# Editing a nanobody against an archaeal MPN domain protein

The target is an MPN domain-containing protein from Archaea, possibly a single domain of it.

Target sequence: MSWKIKKNVLDSILAFSKSFYPNEFSALLFCDLDTHVIKDIYFLPGTYSNDHSAYLRLDLAPMSLSLVGSIHSHPTGKGKPSLADLNFFSSKDINIITYFPFCLDCYECYNSKGEKISLEIVD

Starting nanobody (VHH): QVQLVESGGGLVQAEGSLRLSCLVSGDDFRFYAGGWYRQAPGKQREFVARIGAAGSTEYADSVRGRFTISKDNSKKTLYLQMGSLQPEDTAVYYCRLNSVGDYWGQGTQVTVSS

The two are predicted to dock like this:
């Protein structure tokens, strides 16, 4: 089973990661489960971006899409997940790490087990 | 010090159109999901429309096909284009971002006459 992402969504997470540099950008990934296409994100602001125990405000999250994953940026260390990242990934089907300098191919994807997986870009 | 200022309301005849605006200050607007809610006198506030940071949209069934939500990141403005307005659309309309907790702006009154 392979994951797909809308090009504009991938472009957005790379651009948002760049804007947040040197701070970490974090968001939740939402997809259409029938097509497995990631179509939107939901930003996790503040202390909230590094601590999933903080209260999440989901009142404007998509109702017709499913929460399937996460994205966060690495200001340093490229796309290799830390131990904390791996623990966070375990509850999510797909996890994207974007990394400095946030070029078009400056990301890696992981499943819940922390194994690299592919991501198909669609229009 | 986040401020949300709704505008664009007014009196309009049935089948008419209005565009509501929500100007946001104090935040980096483009990261956030935005939405519109409305409240008629004596009724609970209800969801109207939402737009995500990457552009996905959702609408209440009562407005689907008649209203369009959009956002302009350069102007830090959330819009609601309302068409085919009916008297039942009469309400105070409020905008919201997911960065804003329980804060609701002053709203903008929309009154649709028959």
């Amino acid at each position: 089973m392979s994951w797909k992402i809308k090009k504009n969504v991938l472009d957005s997470i790379l651009a948002f990661s760049k804007s947040f540099y040197p701070n970490e950008f974090s968001a939740l990934l939402f997809c259409d489960l029938d097509t497995h296409v990631i179509k939107d994100i939901y930003f996790l602001p503040g202390t909230y971006s590094n601590d999933h125990s903080a209260y999440l405000r989901l009142d404007l999250a998509p109702m017709s899409l499913s929460l399937v994953g996460s994205i966060h940026s690495h200001p340093t260390g490229k796309g290799k997940p830390s131990l904390a990242d791996l623990n966070f990934f375990s509850s999510k089907d797909i996890n994207i790490i974007t990394y400095f300098p946030f070029c078009l191919d400056c990301y890696e994807c992981y499943n819940s087990k922390g194994e690299k997986i592919s991501l198909e870009i669609v229009d | 010090q986040v401020q949300l200022v709704e505008s664009g309301g007014g009196l309009v005849q049935a089948e008419g159109s209005l565009r509501l605006s929500c100007l946001v200050s104090g935040d980096d607007f483009r990261f956030y999901a935005g939405g519109w809610y409305r409240q008629a006198p004596g009724k609970q506030r209800e969801f109207v429309a939402r737009i995500g940071a990457a552009g996905s949209t959702e609408y209440a069934d009562s407005v689907r096909g008649r209203f369009t939500i959009s956002k302009d990141n350069s102007k830090k403005t959330l819009y609601l284009q309302m068409g085919s307005l009916q008297p039942e659309d009469t309400a105070v309309y409020y905008c919201r971002l997911n960065s804003v907790g329980d804060y609701w702006g002053q709203g903008t009154q929309v009154t649709v006459s028959s």

The site on the target combines an aromatic patch (Phe16, Phe20, Phe43), a strand carrying Asp40 and Tyr42, and a loop running from Arg57 to Leu65. The binder meets it with all three of its CDR loops and some framework. Numbering is sequential along each chain and follows no antibody scheme. Every structure and every gain, loss or tie here is computed, not measured.

Each trial edits the reference, meaning the best design so far.

## The target loop and the Asp40 strand

Trial 1 is R96E. In CDR3, binder Arg96 forms a salt bridge with target Asp59 while lying near the like-charged target Arg57. Once R96E is in place, the binder is predicted to bind about as before, and the starting design remains the reference. Glu96 rests against target Leu60 but now has Asp59 as a like-charged neighbour, so the reversal probably trades one repulsion for another.

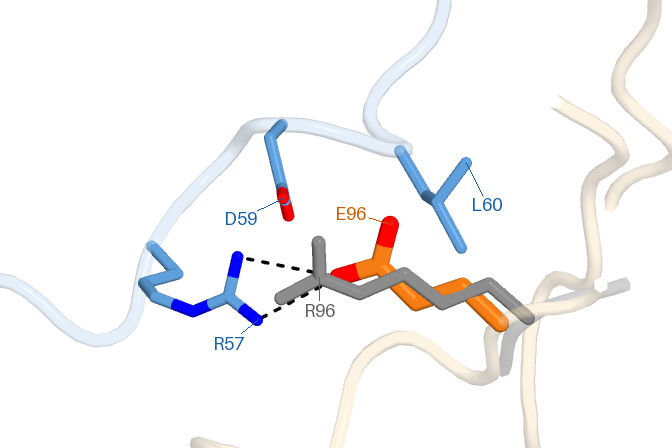
R96E, with the old side chain in gray, the new one in orange, and target Arg57, Asp59 and Leu60 in blue. Dashes in these pictures mark polar contacts in a single prediction; the description keeps to bonds found in a majority of the models.

Trial 2 is G52D, at a CDR2 glycine that only grazes target Asp40. The G52D variant is dropped: its predicted binding is far worse. No reliable bound arrangement emerges, so there are no new contacts to read. Crowding and repulsion from Asp40 are both plausible.

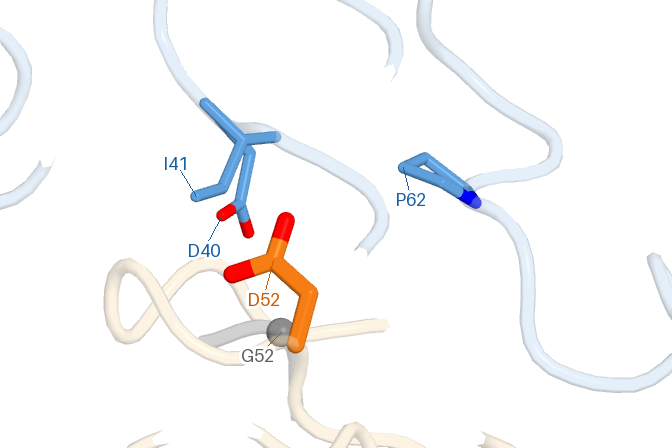
G52D laid onto the reference pose, with target Asp40, Ile41 and Pro62.

Trial 3 is G35F/S56L/E58M. Binder Gly35, in CDR1, brushes target Leu60. In CDR2, Ser56 hydrogen-bonds to target Asp40, while Glu58 lies along target Pro62, Met63 and Ser64 and hydrogen-bonds to Met63 and Ser64. Carrying these edits, the binder is expected to attach far less firmly, and the reference stands. The variant has no dependable pose. Replacing polar partners with hydrophobic ones may be the cause, but no single edit can be blamed.

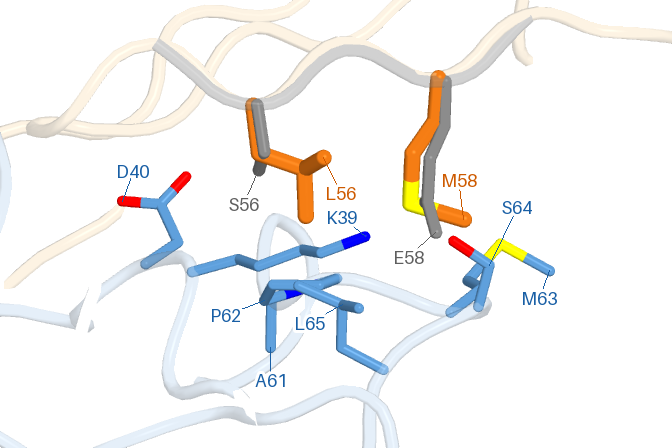
E58M and S56L laid onto the reference pose, with target Asp40, Pro62, Met63 and Ser64.

## The aromatic patch and Tyr42

Trial 4 is R30Q. In CDR1, binder Arg30 leans on target Phe16 and hydrogen-bonds to target Ser19. Once R30Q is made, the binder is predicted to bind more tightly, and this becomes the reference. Gln30 keeps the Ser19 bond and gives up the Phe16 packing. A shorter, neutral side chain may suit the edge of a hydrophobic patch, though the contacts alone do not explain the gain.

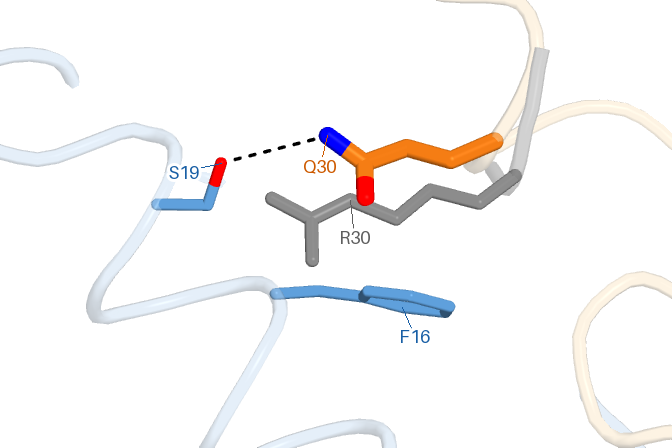
R30Q beside target Phe16 and Ser19.

Trial 5 is Y32Q/G52D/R96K. Binder Tyr32 sits against target Phe43, Gly52 skims target Asp40, and Arg96 pairs with target Asp59. This variant is dropped, with far worse computed binding. It cannot be placed on the target with confidence. G52D did the same alone and could account for the result, which leaves the other edits unjudged.

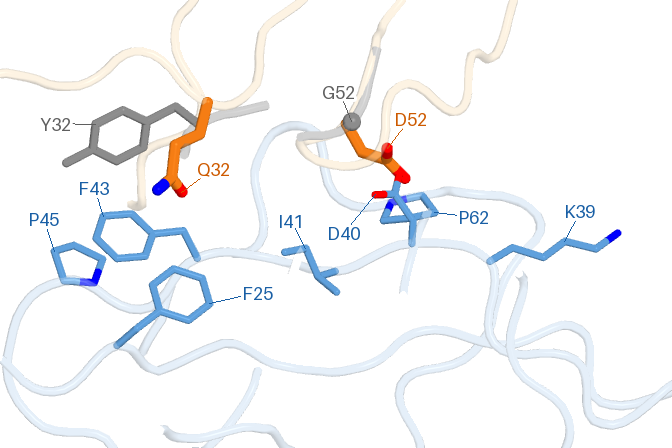
Y32Q and G52D laid onto the reference pose, with target Asp40, Ile41, Phe43 and Pro45.

Trial 6 is N98M. In CDR3, binder Asn98 both touches and hydrogen-bonds to target Tyr42. Carrying N98M, the binder is predicted to attach less firmly, so Asn98 stays. Met98 contacts target Leu60 instead of Tyr42, and binder Arg50 loses its own Leu60 contact along with a salt bridge to target Asp40. The longer, nonpolar side chain seems to abandon a useful partner and disturb its neighbours.

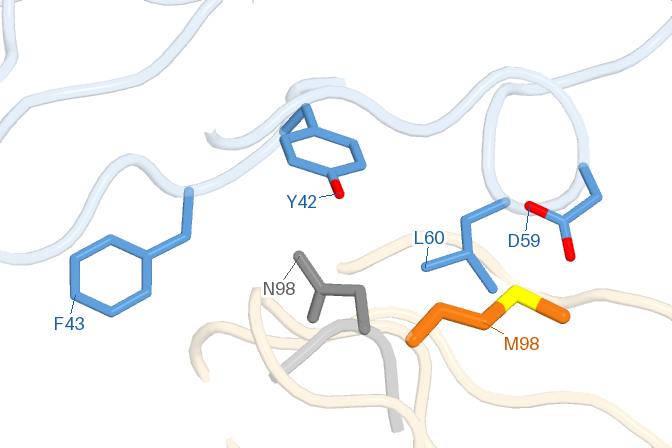
N98M among target Tyr42, Phe43, Asp59 and Leu60.

## CDR2 along the strand

Trial 7 is G35L/A54W/N98F. Binder Gly35 is in faint contact with target Leu60, and Asn98 engages target Tyr42. Binder Ala54 nestles against target Val9 and Asp40, its backbone hydrogen-bonding to target Asn8 and Asp40. Once these edits are in, the binder is predicted to bind far more loosely, and none is kept. No credible pose results. Every edit adds bulk, so overcrowding is likely, though its source is not isolated.

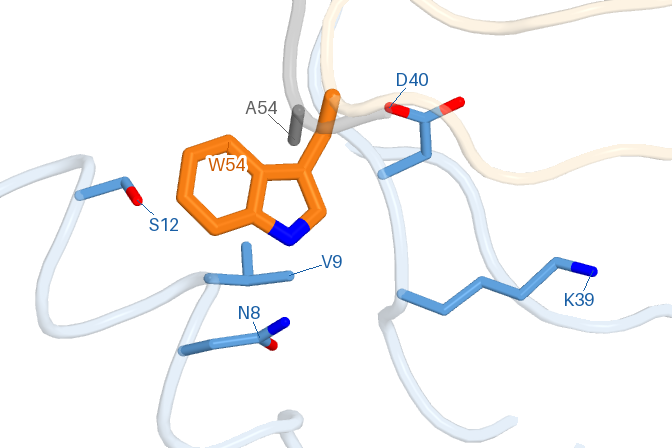
A54W with target Asn8, Val9, Ser12 and Asp40.

Trial 8 is G55Y, at another CDR2 glycine that just reaches target Asp40. The G55Y variant brings no clear gain or loss in predicted binding, and the reference is unchanged. The backbones of binder Tyr55 and Ser56 gain hydrogen bonds to Asp40, while binder Arg50 loses its salt bridge there. These changes may cancel, and the ring itself finds no steady partner.

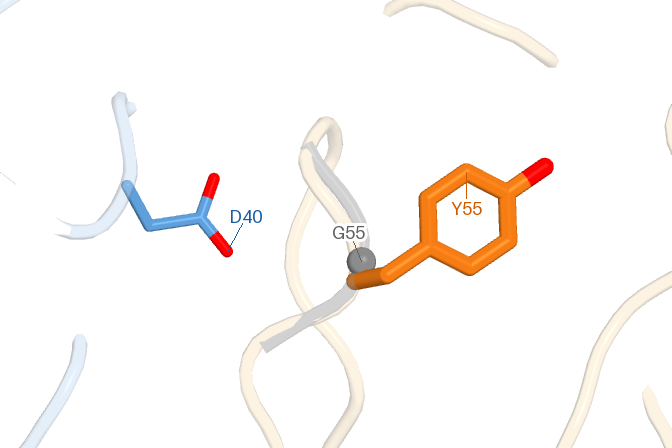
G55Y next to target Asp40.

Trial 9 is G35N/R50K/S56L. Binder Arg50 spans the strand and the loop, pairing with target Asp40, hydrogen-bonding to the target Leu60 backbone and lying along Leu60, Ala61 and Pro62. Binder Ser56 bonds to Asp40, and Gly35 grazes Leu60. Carrying this set, the binder is expected to attach far less firmly, and the set is discarded.

The pose shifts. Lys50 keeps only the salt bridge, Leu56 moves onto target Asn8 and Lys39, and Asn35 has no lasting contact. Binder framework residues Tyr37 and Phe47 come away from target Leu60 and Met63. Losing hold of the loop probably matters, whichever edit causes it.

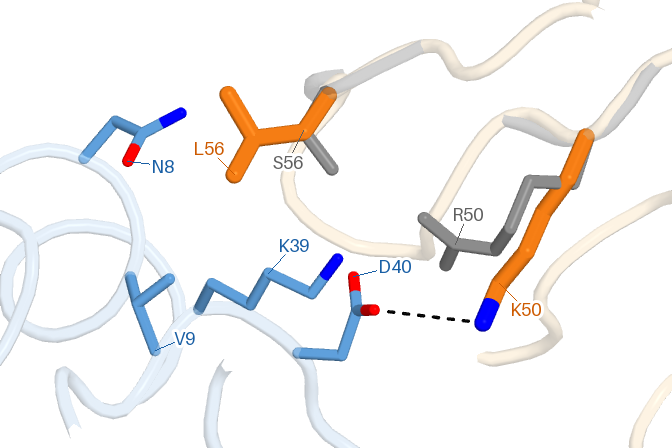
R50K and S56L, with the old binder laid onto the new pose, near target Asn8, Val9, Lys39 and Asp40.

Trial 10 is A53I. Binder Ala53 fits against target Phe16 and Ile41. Once A53I is introduced, the modelled binding is looser, so alanine is retained. Ile53 keeps those contacts and adds target Tyr42 and Phe43, but in CDR1, Gln30 loses target Ser19, Phe31 loses target Phe25, and Tyr32 loses target Phe43. The branched side chain appears to win its contacts by displacing CDR1.

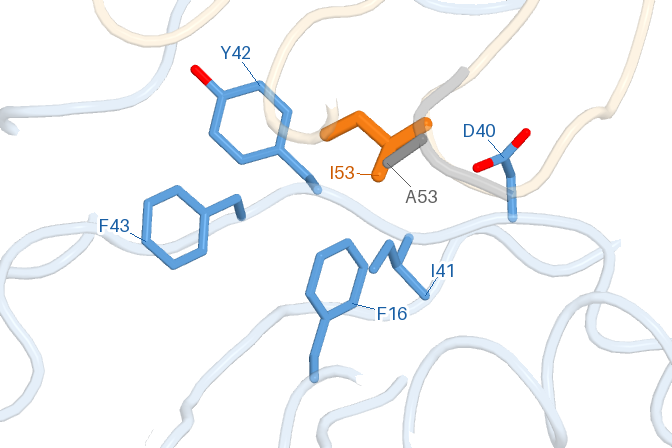
A53I with target Phe16, Ile41, Tyr42 and Phe43.

## CDR1 and CDR3 around the aromatic residues

Trial 11 is Q30P, at the binder glutamine that hydrogen-bonds to target Ser19. The Q30P variant is dropped: it is predicted to bind far worse. Pro30 makes only glancing contact with target Phe16, and farther away binder Phe47 and Arg50 lose contacts too. Proline restricts the backbone and lacks an amide hydrogen, so it may reshape CDR1 and alter how the whole binder sits.

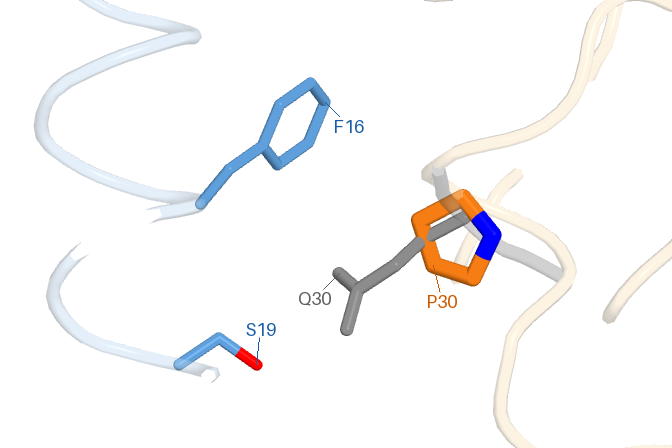
Q30P beside target Phe16 and Ser19.

Trial 12 is N98T, again replacing the binder asparagine that engages target Tyr42. Carrying N98T, the binder is computed to attach less firmly, and the reference holds. Like methionine, Thr98 settles on target Leu60 and leaves Tyr42. Threonine is small and polar, so the shared loss of Tyr42 is a likelier explanation than size or polarity alone.

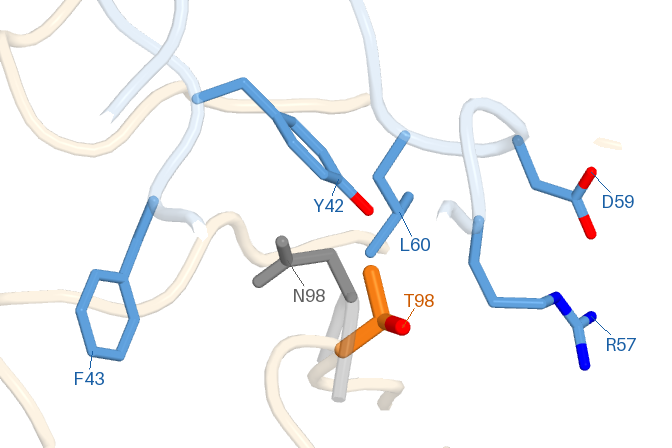
N98T among target Tyr42, Phe43, Asp59 and Leu60.

Trial 13 is F31Y. Binder Phe31 sits in the cluster of target Phe16, Phe20, Phe25 and Phe43. Once F31Y is added, predicted binding is tighter, and the reference becomes R30Q/F31Y. Tyr31 touches the same rings, while binder Gln30 loses its bond to target Ser19. The hydroxyl may suit the polar rim of the patch, but no new contact accounts for the improvement.

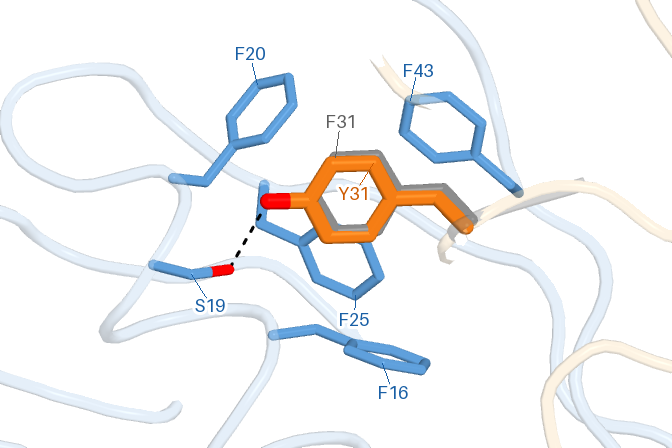
F31Y with target Phe16, Ser19, Phe20, Phe25 and Phe43.

Trial 14 is Q30R/Y31F/S99A. Binder Gln30 now only brushes target Phe16 and Ser19, Tyr31 occupies the aromatic patch, and Ser99 in CDR3 has no stable partner. This variant is dropped, with worse predicted binding. Arg30 regains its Phe16 and Ser19 contacts, Phe31 stays in the patch, and Ala99 scarcely reaches target Pro45 and Arg57. Undoing the earlier gains probably explains the loss, although S99A is not tested alone.

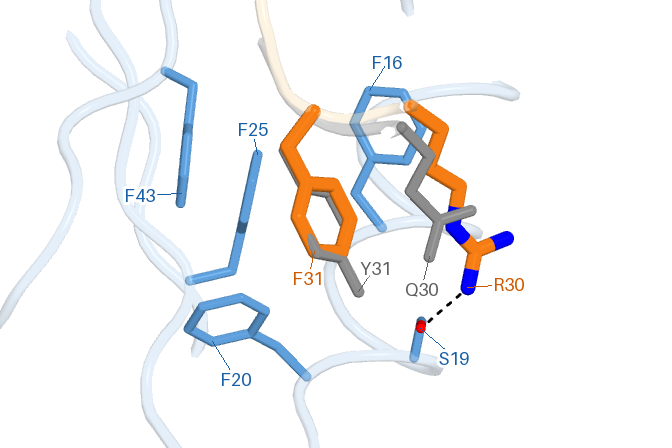
Y31F and Q30R with target Phe16, Ser19, Phe20, Phe25 and Phe43.

## CDR3 at the rim and CDR2 beside the target loop

Trial 15 is Y103R, at a CDR3 tyrosine with no persistent target contact. Carrying Y103R, the binder is expected to attach with about equal firmness, and the edit is not carried forward. Arg103 finds no partner either, which fits a position outside the interface.

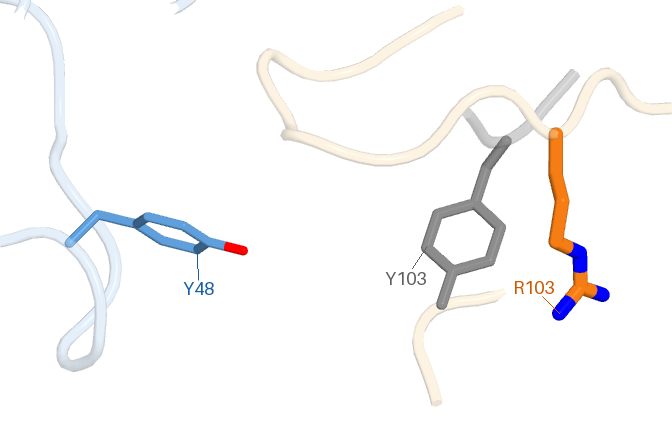
Y103R with target Tyr48.

Trial 16 is G52K, returning to the binder glycine that skims target Asp40. Once G52K is in place, the binder is predicted to bind far more loosely, and glycine stays. Again no trustworthy pose appears. Lysine could in principle pair with Asp40, yet it fares like aspartate. Lack of room, or a backbone shape that needs glycine, therefore explains this position better than charge does.

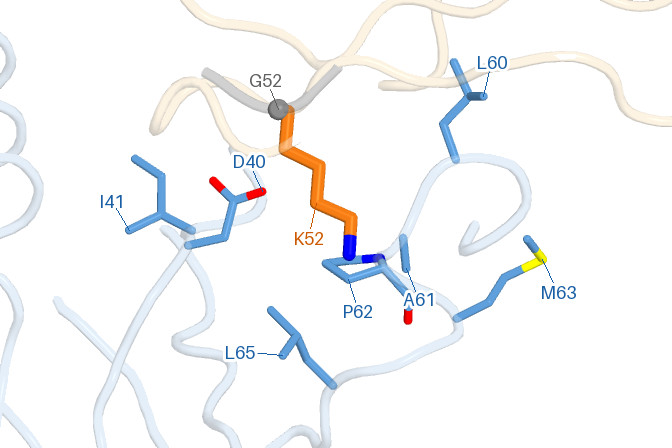
G52K laid onto the reference pose, with target Asp40, Ile41, Leu60 and Pro62.

Trial 17 is E58D/N98S/S99F. Binder Glu58 lies along target Pro62 to Ser64, hydrogen-bonding to Met63 and Ser64. Binder Asn98 now touches target Tyr42 and bonds to the target Phe43 backbone, while Ser99 has no steady contact. The E58D/N98S/S99F variant is a keeper: it is predicted to bind better and becomes the reference.

Asp58 still hydrogen-bonds to the Met63 backbone and to Ser64, Ser98 stays against Tyr42, and Phe99 gains a contact with target Pro45. Binder Arg50 adds a bond to the target Ala61 backbone, and the binder Gly55 backbone bonds to target Asp40. Aromatic rings often stack well on proline, which may help here, but the credit belongs to the set as a whole.

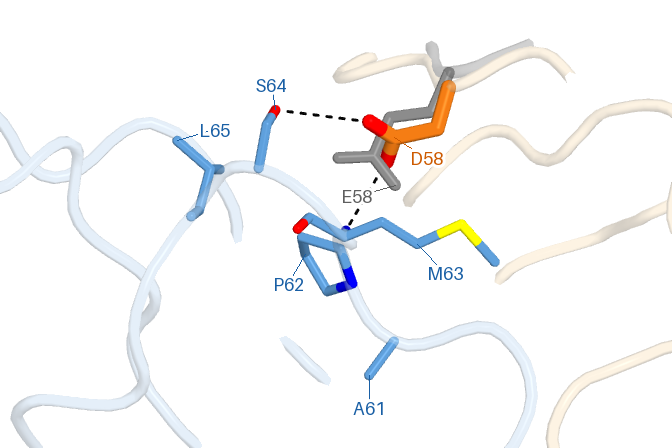
E58D along target Ala61, Pro62, Met63, Ser64 and Leu65.

## The whole interface

The best design is R30Q/F31Y/E58D/N98S/S99F. It is predicted to bind far better than the starting nanobody, and its interface is modelled with confidence.

Final sequence: QVQLVESGGGLVQAEGSLRLSCLVSGDDFQYYAGGWYRQAPGKQREFVARIGAAGSTDYADSVRGRFTISKDNSKKTLYLQMGSLQPEDTAVYYCRLSFVGDYWGQGTQVTVSS

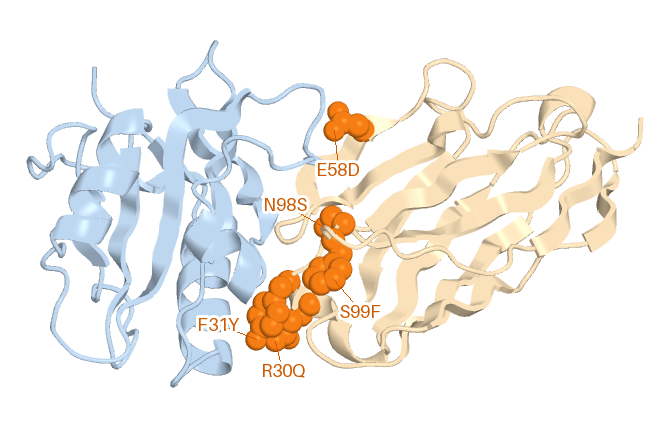
The final complex, with the target in pale blue, the binder in pale orange and the side chains that differ from the start as orange spheres.

At the target's aromatic patch, the predictions favor an aromatic ring at binder position 31, tyrosine over phenylalanine. Beside it, glutamine does better than arginine at position 30. In the final model, both Gln30 and Tyr31 hydrogen-bond to target Ser19, and binder Tyr32 covers target Phe43.

Along the strand, they favor a compact CDR2, with Gly52 and Ala53 kept small and binder residues 54 to 56 offering hydrogen bonds to target Asp40. The target loop is held by binder Arg50, an acidic residue at 58, and framework Tyr37 and Phe47. In CDR3, the favored design has a small polar residue at 98 that stays on target Tyr42, together with phenylalanine at 99 against target Pro45. Binder Arg96 and Asp102 pair with target Asp59 and Arg57, although reversing the charge at 96 makes little difference.

The predictions argue against either charge at binder position 52, isoleucine at 53, proline at 30, and methionine or threonine at 98. They also disfavor combinations that fill position 35 while adding bulk to CDR2 or removing its polar groups. Extra contact at one position is a poor guide when it costs the neighbouring residues theirs.